Engineer: How does a nanobody grip a largely helical surface where charged side chains lie beside small nonpolar ones? That is the problem posed by this site on Wag31, a cell wall synthesis protein from Micrococcales.

The target sequence is: MLARDVTEKRFTPTRFREGYAMDDVDAFLERIHATLTAYEQGTAVDVLADVDVVNARFQPTKFREGYSQDEVDDFLDEVVAELRRRESAGGR

The starting nanobody is: QVQLQESGGGLVQPGGSLRLSCAASGDTFSIYSVGWYRQSPGKQRELVATIFDGGETAHVYSVKGRFTISRENAKNAWYLQMNSLKPEDTGVYYCHASIYRLKESWGQGTQVTVSS

This is the structural model for those sequences.
Amino acid sequence: MLARDVTEKRFTPTRFREGYAMDDVDAFLERIHATLTAYEQGTAVDVLADVDVVNARFQPTKFREGYSQDEVDDFLDEVVAELRRRESAGGR
Amino acid sequence: QVQLQESGGGLVQPGGSLRLSCAASGDTFSIYSVGWYRQSPGKQRELVATIFDGGETAHVYSVKGRFTISRENAKNAWYLQMNSLKPEDTGVYYCHASIYRLKESWGQGTQVTVSS
Repeated sequence: MLARDVTEKRFTPTRFREGYAMDDVDAFLERIHATLTAYEQGTAVDVLADVDVVNARFQPTKFREGYSQDEVDDFLDEVVAELRRRESAGGR
Repeated sequence: QVQLQESGGGLVQPGGSLRLSCAASGDTFSIYSVGWYRQSPGKQRELVATIFDGGETAHVYSVKGRFTISRENAKNAWYLQMNSLKPEDTGVYYCHASIYRLKESWGQGTQVTVSS
């Protein structure tokens, strides 16, 4: 997984069930993007570890469009796996 | 669309300081984060620092403690304060804005040269 994959990721909007607030998810994607960008250039920033992604919470949507919760959760599982790989590779 | 204009580059001696500025115009309410990148000759462009919506900052390890990213919301402006400059900090510095859904805009760059 690369920072570009975060940039290109699209989530299905919800219409008939609870979703995640788009602003909350989009703000978190910025942090994922910065974290992966640093790893790709052979360094790091103090933004996100894998546990921060596991513990991420987003406001639910009730009466407005949000992102599909399943799609966001599945994508974040991929991010967790990638961060664990990067963290293990840099571990000493 | 968002347009970015950098300024503040120049020639400075090792140990010196510079302050880079990035002014944004256009649809600036869509900006989610601003970062500074640099490109040294013969190398790829690299992230230096970023500031997120809400004011949280991050700096790569090579500049942490020497560089500080900041913003001035009233002016739609962002800054990179660069202290204790080293020859390896030489390069073209670009302002980068991340916009809704991770679209981006880049400035044209400003040259920073650290040399005796």

Analyst: It has to cover nonpolar surface without stranding charges away from water. The structures and every gain or loss in binding discussed here are computed, with no measurement to confirm them. Numbering runs sequentially along each chain, not by an antibody scheme. Each candidate edits the binder and is compared with the baseline, the best design so far.

Engineer: Binder F52, in CDR2, rests against target E30, R31, A34 and V47, and binder S98, in CDR3, hydrogen-bonds to target E30. Hypothetically, would F52Y with S98N make binding worse or better?

Analyst: Far worse, by prediction, with no reliable pose. The added hydroxyl or the larger amide may crowd target E30, but their effects cannot be separated.

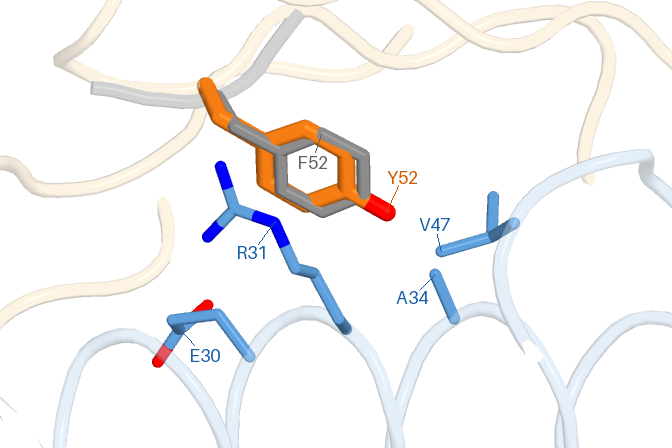
F52Y is overlaid on the earlier pose near target E30, R31, A34 and V47, with the old side chain gray, the new one orange and target residues blue. These views use one predicted model apiece and draw its polar contacts as dashes; the description keeps to bonds found in a majority of the models.

Engineer: I'm curious whether F52R alone, replacing that same ring, leaves the target bound more firmly.

Analyst: No, much less firmly in the prediction, and the binder's placement is uncertain. A flexible, charged chain probably substitutes poorly for a flat nonpolar face, especially beside target R31.

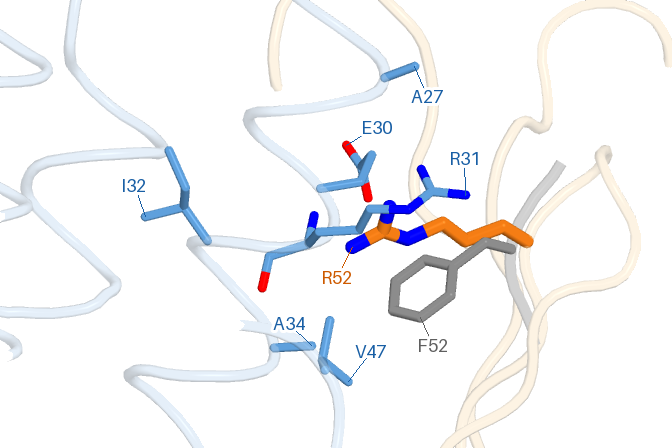
F52R is overlaid on the earlier pose near target E30, R31, A34 and V47.

Engineer: Binder Y32, in CDR1, hydrogen-bonds to target D23 and touches D26 and E30. Binder E56, in CDR2, forms a salt bridge with target R31, while CDR3's K103 has no stable contact. How does Y32L with E56S and K103R stack up?

Analyst: It is predicted far behind the baseline. No dependable pose emerges, so contacts cannot explain the drop or single out an edit.

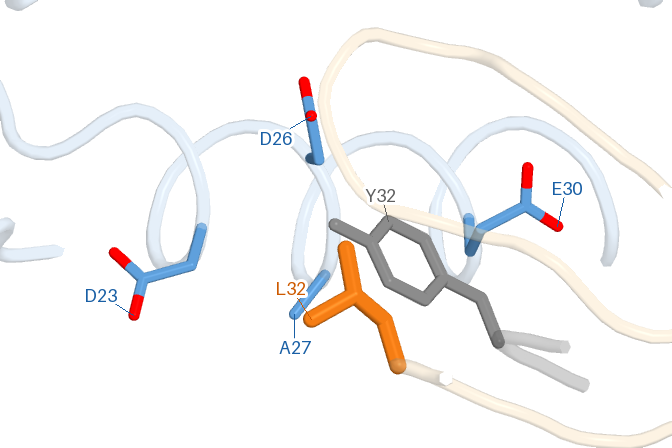
Y32L is shown with target D23, D26, A27 and E30.

Engineer: Y32V replaces that same tyrosine, and R101V removes a CDR3 positive charge close to target R10. Is the pair neutral for binding?

Analyst: No, it is predicted to be detrimental. V32 touches only target E30 and V101 has no lasting contact, although the framework gains packing on target Q41 and A34. The short valines may give up more than any relief of repulsion returns.

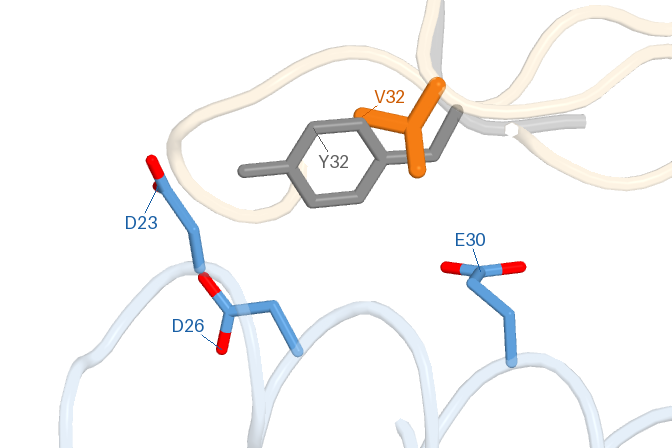
Y32V is shown with target D23, D26 and E30.

Engineer: Binder S33, in CDR1, hydrogen-bonds to target E30, as S98 does, and F52 lies against that glutamate. If we make S33F, F52Q and S98R, do we lose affinity?

Analyst: Yes, predicted affinity falls sharply, leaving no trustworthy pose. Replacing both small donors and the ring plausibly dismantles the fit around target E30.

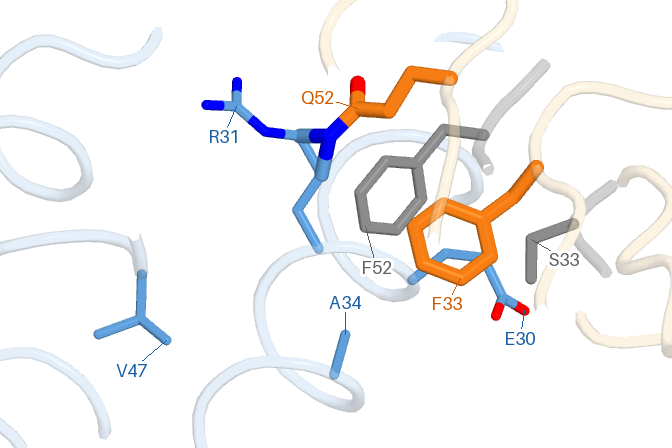
F52Q and S33F are shown with target E30, R31, A34 and V47.

Engineer: Take Y32L alone, replacing the tyrosine that meets target D23, D26 and E30. Does it improve binding, or is it a liability?

Analyst: It improves predicted binding and becomes the baseline. L32 lies against target E30, and binder E46 gains contact with target Q41. The bond to target D23 seems dispensable, and leucine may fit the helix more easily. The earlier triple's loss therefore seems to involve E56S, K103R or the combination.

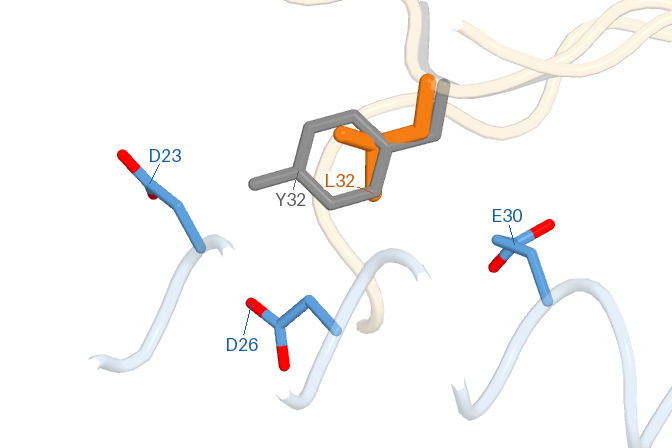
Y32L is shown with target D23, D26 and E30.

Engineer: Binder A58, in CDR2, touches target V45, and Y100, in CDR3, grazes target D23 and D26. Would A58L with Y100G make binding worse or better?

Analyst: Better, as modelled, and both edits carry forward. L58 reaches target A34 and V47, while G100 has no stable contact. Binder Y61 gains a backbone hydrogen bond with target T43, though F52 loses target V47 and E46 loses target Q41. Leucine plausibly covers the nonpolar patch better, but this candidate does not isolate it.

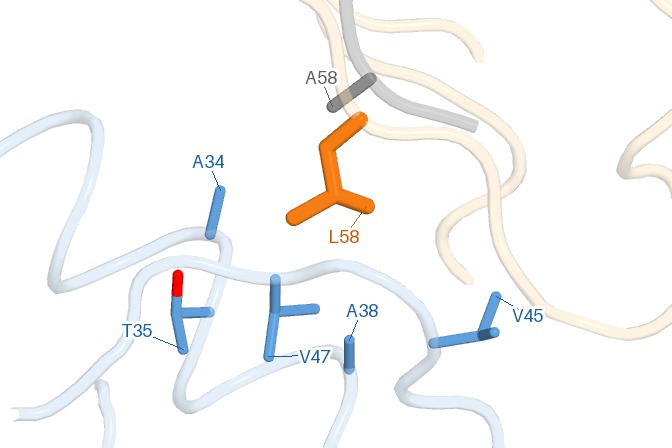
A58L is shown with target A34, A38, V45 and V47.

Engineer: In this baseline, L32 touches target D26 and E30. Binder R101, still near target R10, bonds to the target's K9 backbone and touches its D26. Does L32V with R101A hold the target more firmly?

Analyst: No, far less firmly, by prediction. V32 meets target A27 and E30, while A101 only brushes target T7. Both positions lose target D26 and the backbone bond disappears, so shorter reach at either could be responsible.

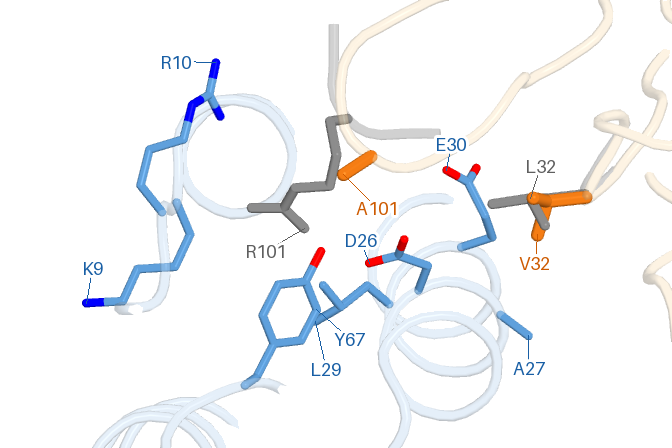
R101A and L32V are shown with target K9, R10, D26, A27 and E30.

Engineer: Binder L58 sits against target A34 and V47. How does L58V compare with the baseline?

Analyst: Far behind it in computed binding. V58 scarcely reaches target V47, and binder S33 loses its packing against target E30. Leucine and valine are both nonpolar, so leucine's length and shape probably matter here.

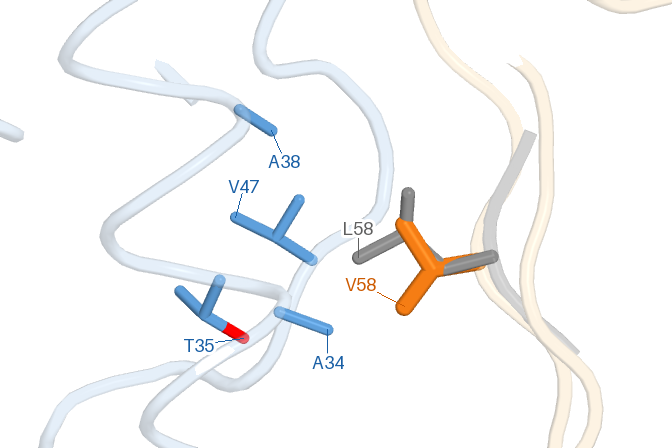
L58V is shown with target A34, T35, A38 and V47.

Engineer: Binder L32 contacts target D26 and E30, F52 covers target E30, R31 and A34, and CDR3's L102 meets target T7 and R10. Is combining L32D, F52M and L102I neutral?

Analyst: No, it is predicted to be severely detrimental, with no well-defined pose. Aspartate beside two target acids could be repelled, and methionine lacks the ring's flat face, but the blame cannot be apportioned.

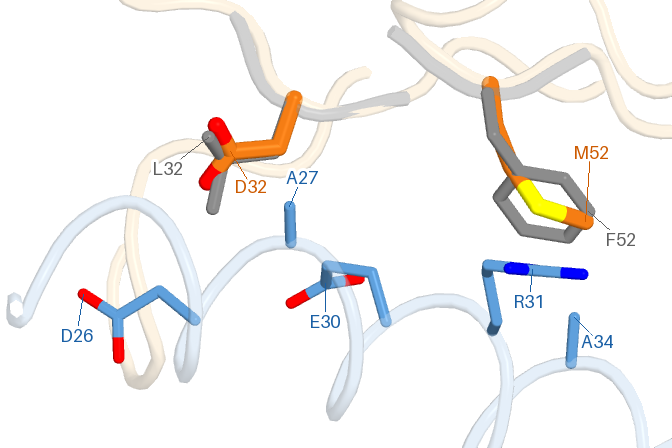
F52M and L32D are shown with target D26, E30, R31 and A34.

Engineer: If we pair L58V with L102Y, replacing the leucines on target A34 and V47 and on target T7 and R10, do we lose affinity?

Analyst: Yes, modelled affinity falls. V58 again only grazes target V47. Y102 rests on target R10, and binder R101 gains a salt bridge to target D26 and contact with target L29. The loss is smaller than with L58V alone, suggesting that L102Y partly compensates.

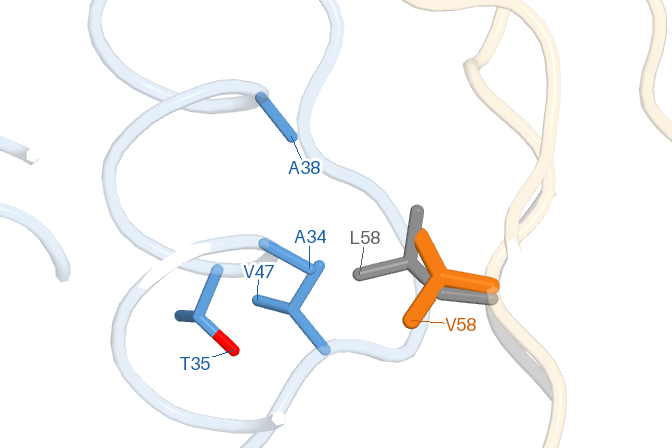
L58V is shown with target A34, T35, A38 and V47.

Engineer: F52L keeps a nonpolar residue where the ring covers target E30, R31 and A34. Is it an improvement or a liability?

Analyst: A major liability in the prediction, and the binder finds no convincing placement. Nonpolar character alone appears insufficient; this stretch of helix probably needs phenylalanine's broad, flat shape, without tyrosine's extra hydroxyl.

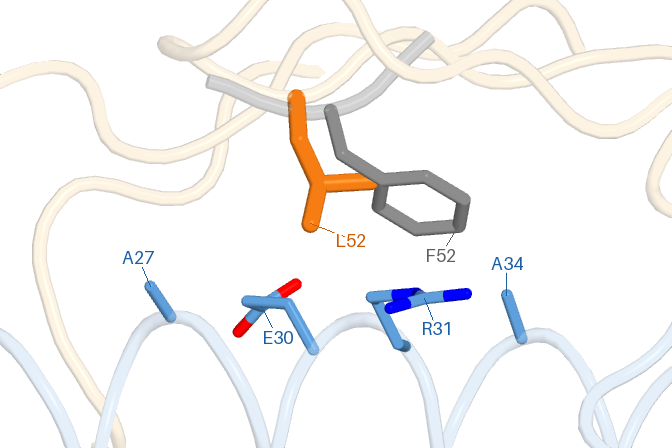
F52L is shown with target A27, E30, R31 and A34.

Engineer: Binder T28, in CDR1, has no regular contact, S98 bonds to target E30, and L102 touches target T7 and R10. Would T28V, S98T and L102G make binding worse or better?

Analyst: Neither, in the prediction, so the baseline stays. V28 remains unengaged and G102 skims target T7. T98 keeps the bond to target E30 and adds packing, while binder S33 loses its hold on that glutamate. Threonine's hydroxyl may preserve enough of the arrangement.

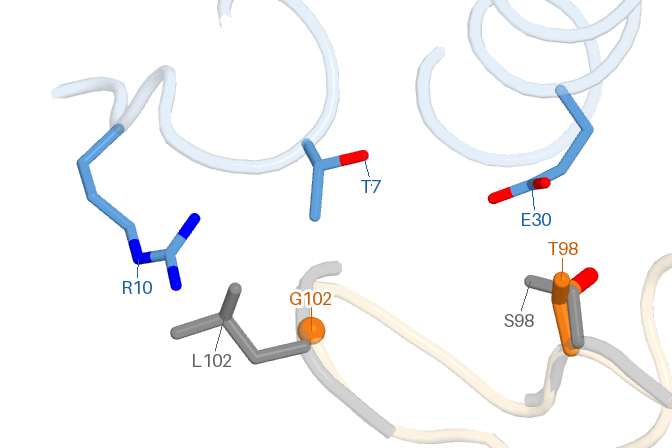
S98T and L102G are shown with target T7, R10 and E30.

Engineer: Binder L58 contacts target A34 and V47, and binder S98 bonds to target E30. I'm curious whether L58F with S98R leaves the target bound more firmly.

Analyst: No, far less firmly, by prediction. F58 shifts to target A38 and V47, and R98 forms a salt bridge with target E30. Extra bulk at either position may outweigh the new charge pairing.

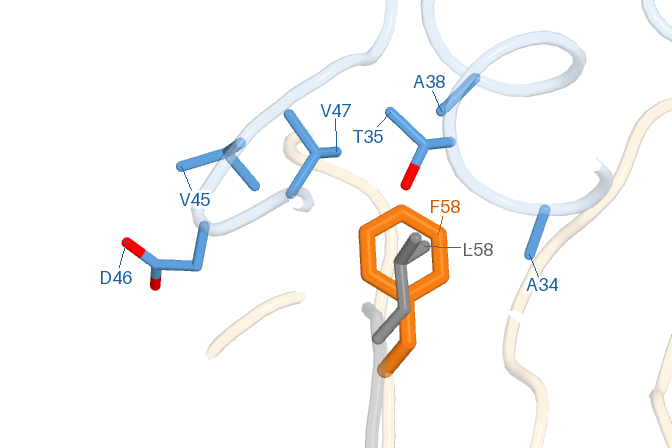
L58F is shown with target A34, A38, V45 and V47.

Engineer: Binder F29, in CDR1, makes no stable contact, E56 packs and pairs with target R31, and L102 still meets target T7 and R10. How does the candidate with F29S, E56S and L102G stack up against the baseline?

Analyst: Ahead of it in predicted binding, and all three edits carry forward. S29 is unengaged, S56 grazes target R31, and G102 brushes target T7. Binder R101 trades its bond to target K9 for a backbone hydrogen bond to target R10 and a salt bridge with target D26. Glycine may let CDR3 settle differently, but it also appears in the earlier neutral candidate, and no single edit earns the credit.

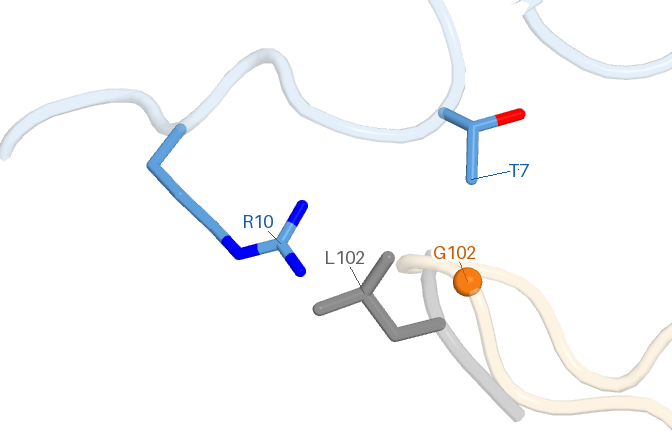
L102G is shown with target T7 and R10.

Engineer: R101Q replaces the arginine that now engages target R10 and D26. Is it a neutral change as far as binding goes?

Analyst: Yes, roughly neutral as computed, and it is not kept. Q101 retains the backbone bond to target R10 and hydrogen-bonds to target Y67, which may offset the missing salt bridge.

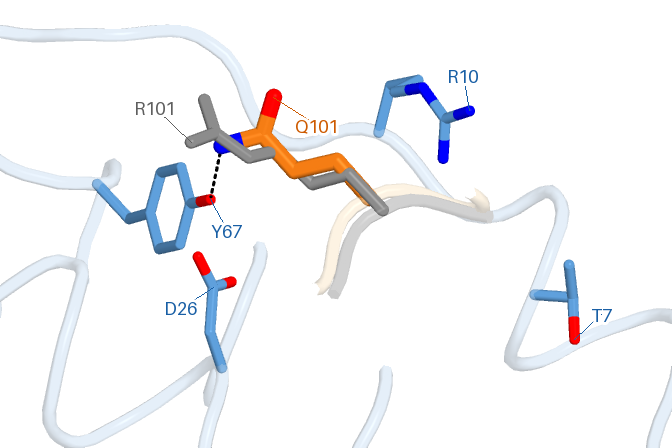
R101Q is shown with target T7, R10, D26 and Y67.

Engineer: Binder S29 is unengaged, and R101 holds target R10 and D26. If we make S29F with R101Y, do we lose affinity?

Analyst: No, modelled affinity is about the same, and the baseline stays. F29 makes no stable contact. Y101 lies against target K9, R10, D26 and L29 and hydrogen-bonds to target D26 and Y67. These contacts may simply replace what arginine supplies.

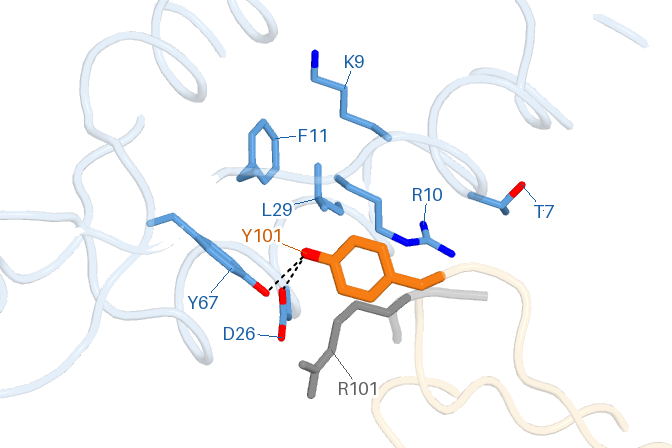
R101Y is shown with target K9, R10, D26, L29 and Y67.

Engineer: L58Q replaces the leucine on target A34 and V47. Does it improve binding, or is it a liability?

Analyst: It is a predicted liability. Q58 touches both and adds a hydrogen bond to the target's A34 backbone, while binder K64 loses packing on target D46. One bond probably does not repay taking an amide out of water.

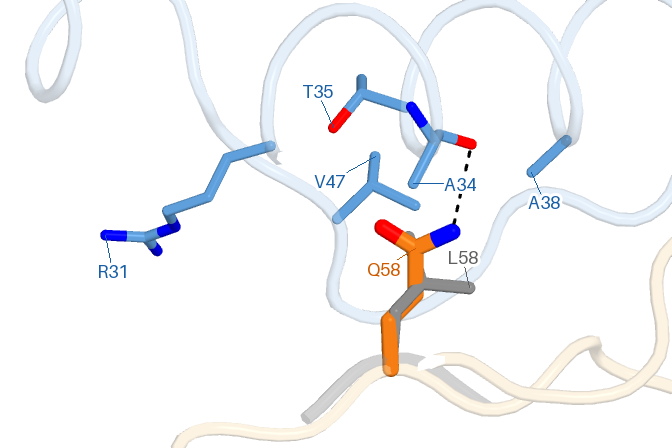
L58Q is shown with target R31, A34, A38 and V47.

Engineer: Which design comes out best overall?

Analyst: The one carrying F29S, Y32L, E56S, A58L, Y100G and L102G, predicted to bind far better than the start, with a confidently modelled interface: QVQLQESGGGLVQPGGSLRLSCAASGDTSSILSVGWYRQSPGKQRELVATIFDGGSTLHVYSVKGRFTISRENAKNAWYLQMNSLKPEDTGVYYCHASIGRGKESWGQGTQVTVSS

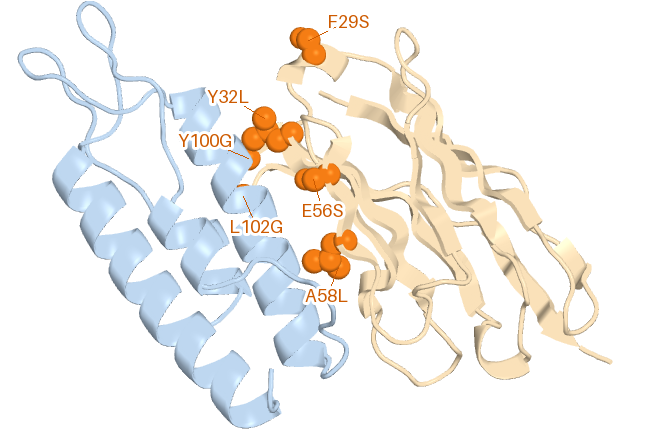
The whole final complex is shown with the target pale blue, the binder pale orange and side chains that differ from the start as orange spheres.

Engineer: What does this target want from a binder?

Analyst: The predictions favor phenylalanine at binder position 52 over target E30, R31 and A34, leucine at 58 on target A34 and V47, and leucine at 32 beside target D26 and E30. Small hydroxyl side chains at binder 33 and 98 satisfy target E30. Binder 101 accepts arginine, glutamine or tyrosine, all able to reach polar partners. Framework L47, V60, Y61 and K64, untested by edits, extend the interface from target T37 to D46.

The predictions argue against replacing F52 or making binder 58 shorter or polar. With less certainty, because the edits come in groups, they also disfavor bulk at binder 33 or 98, valine or aspartate at 32, and small nonpolar residues at 101.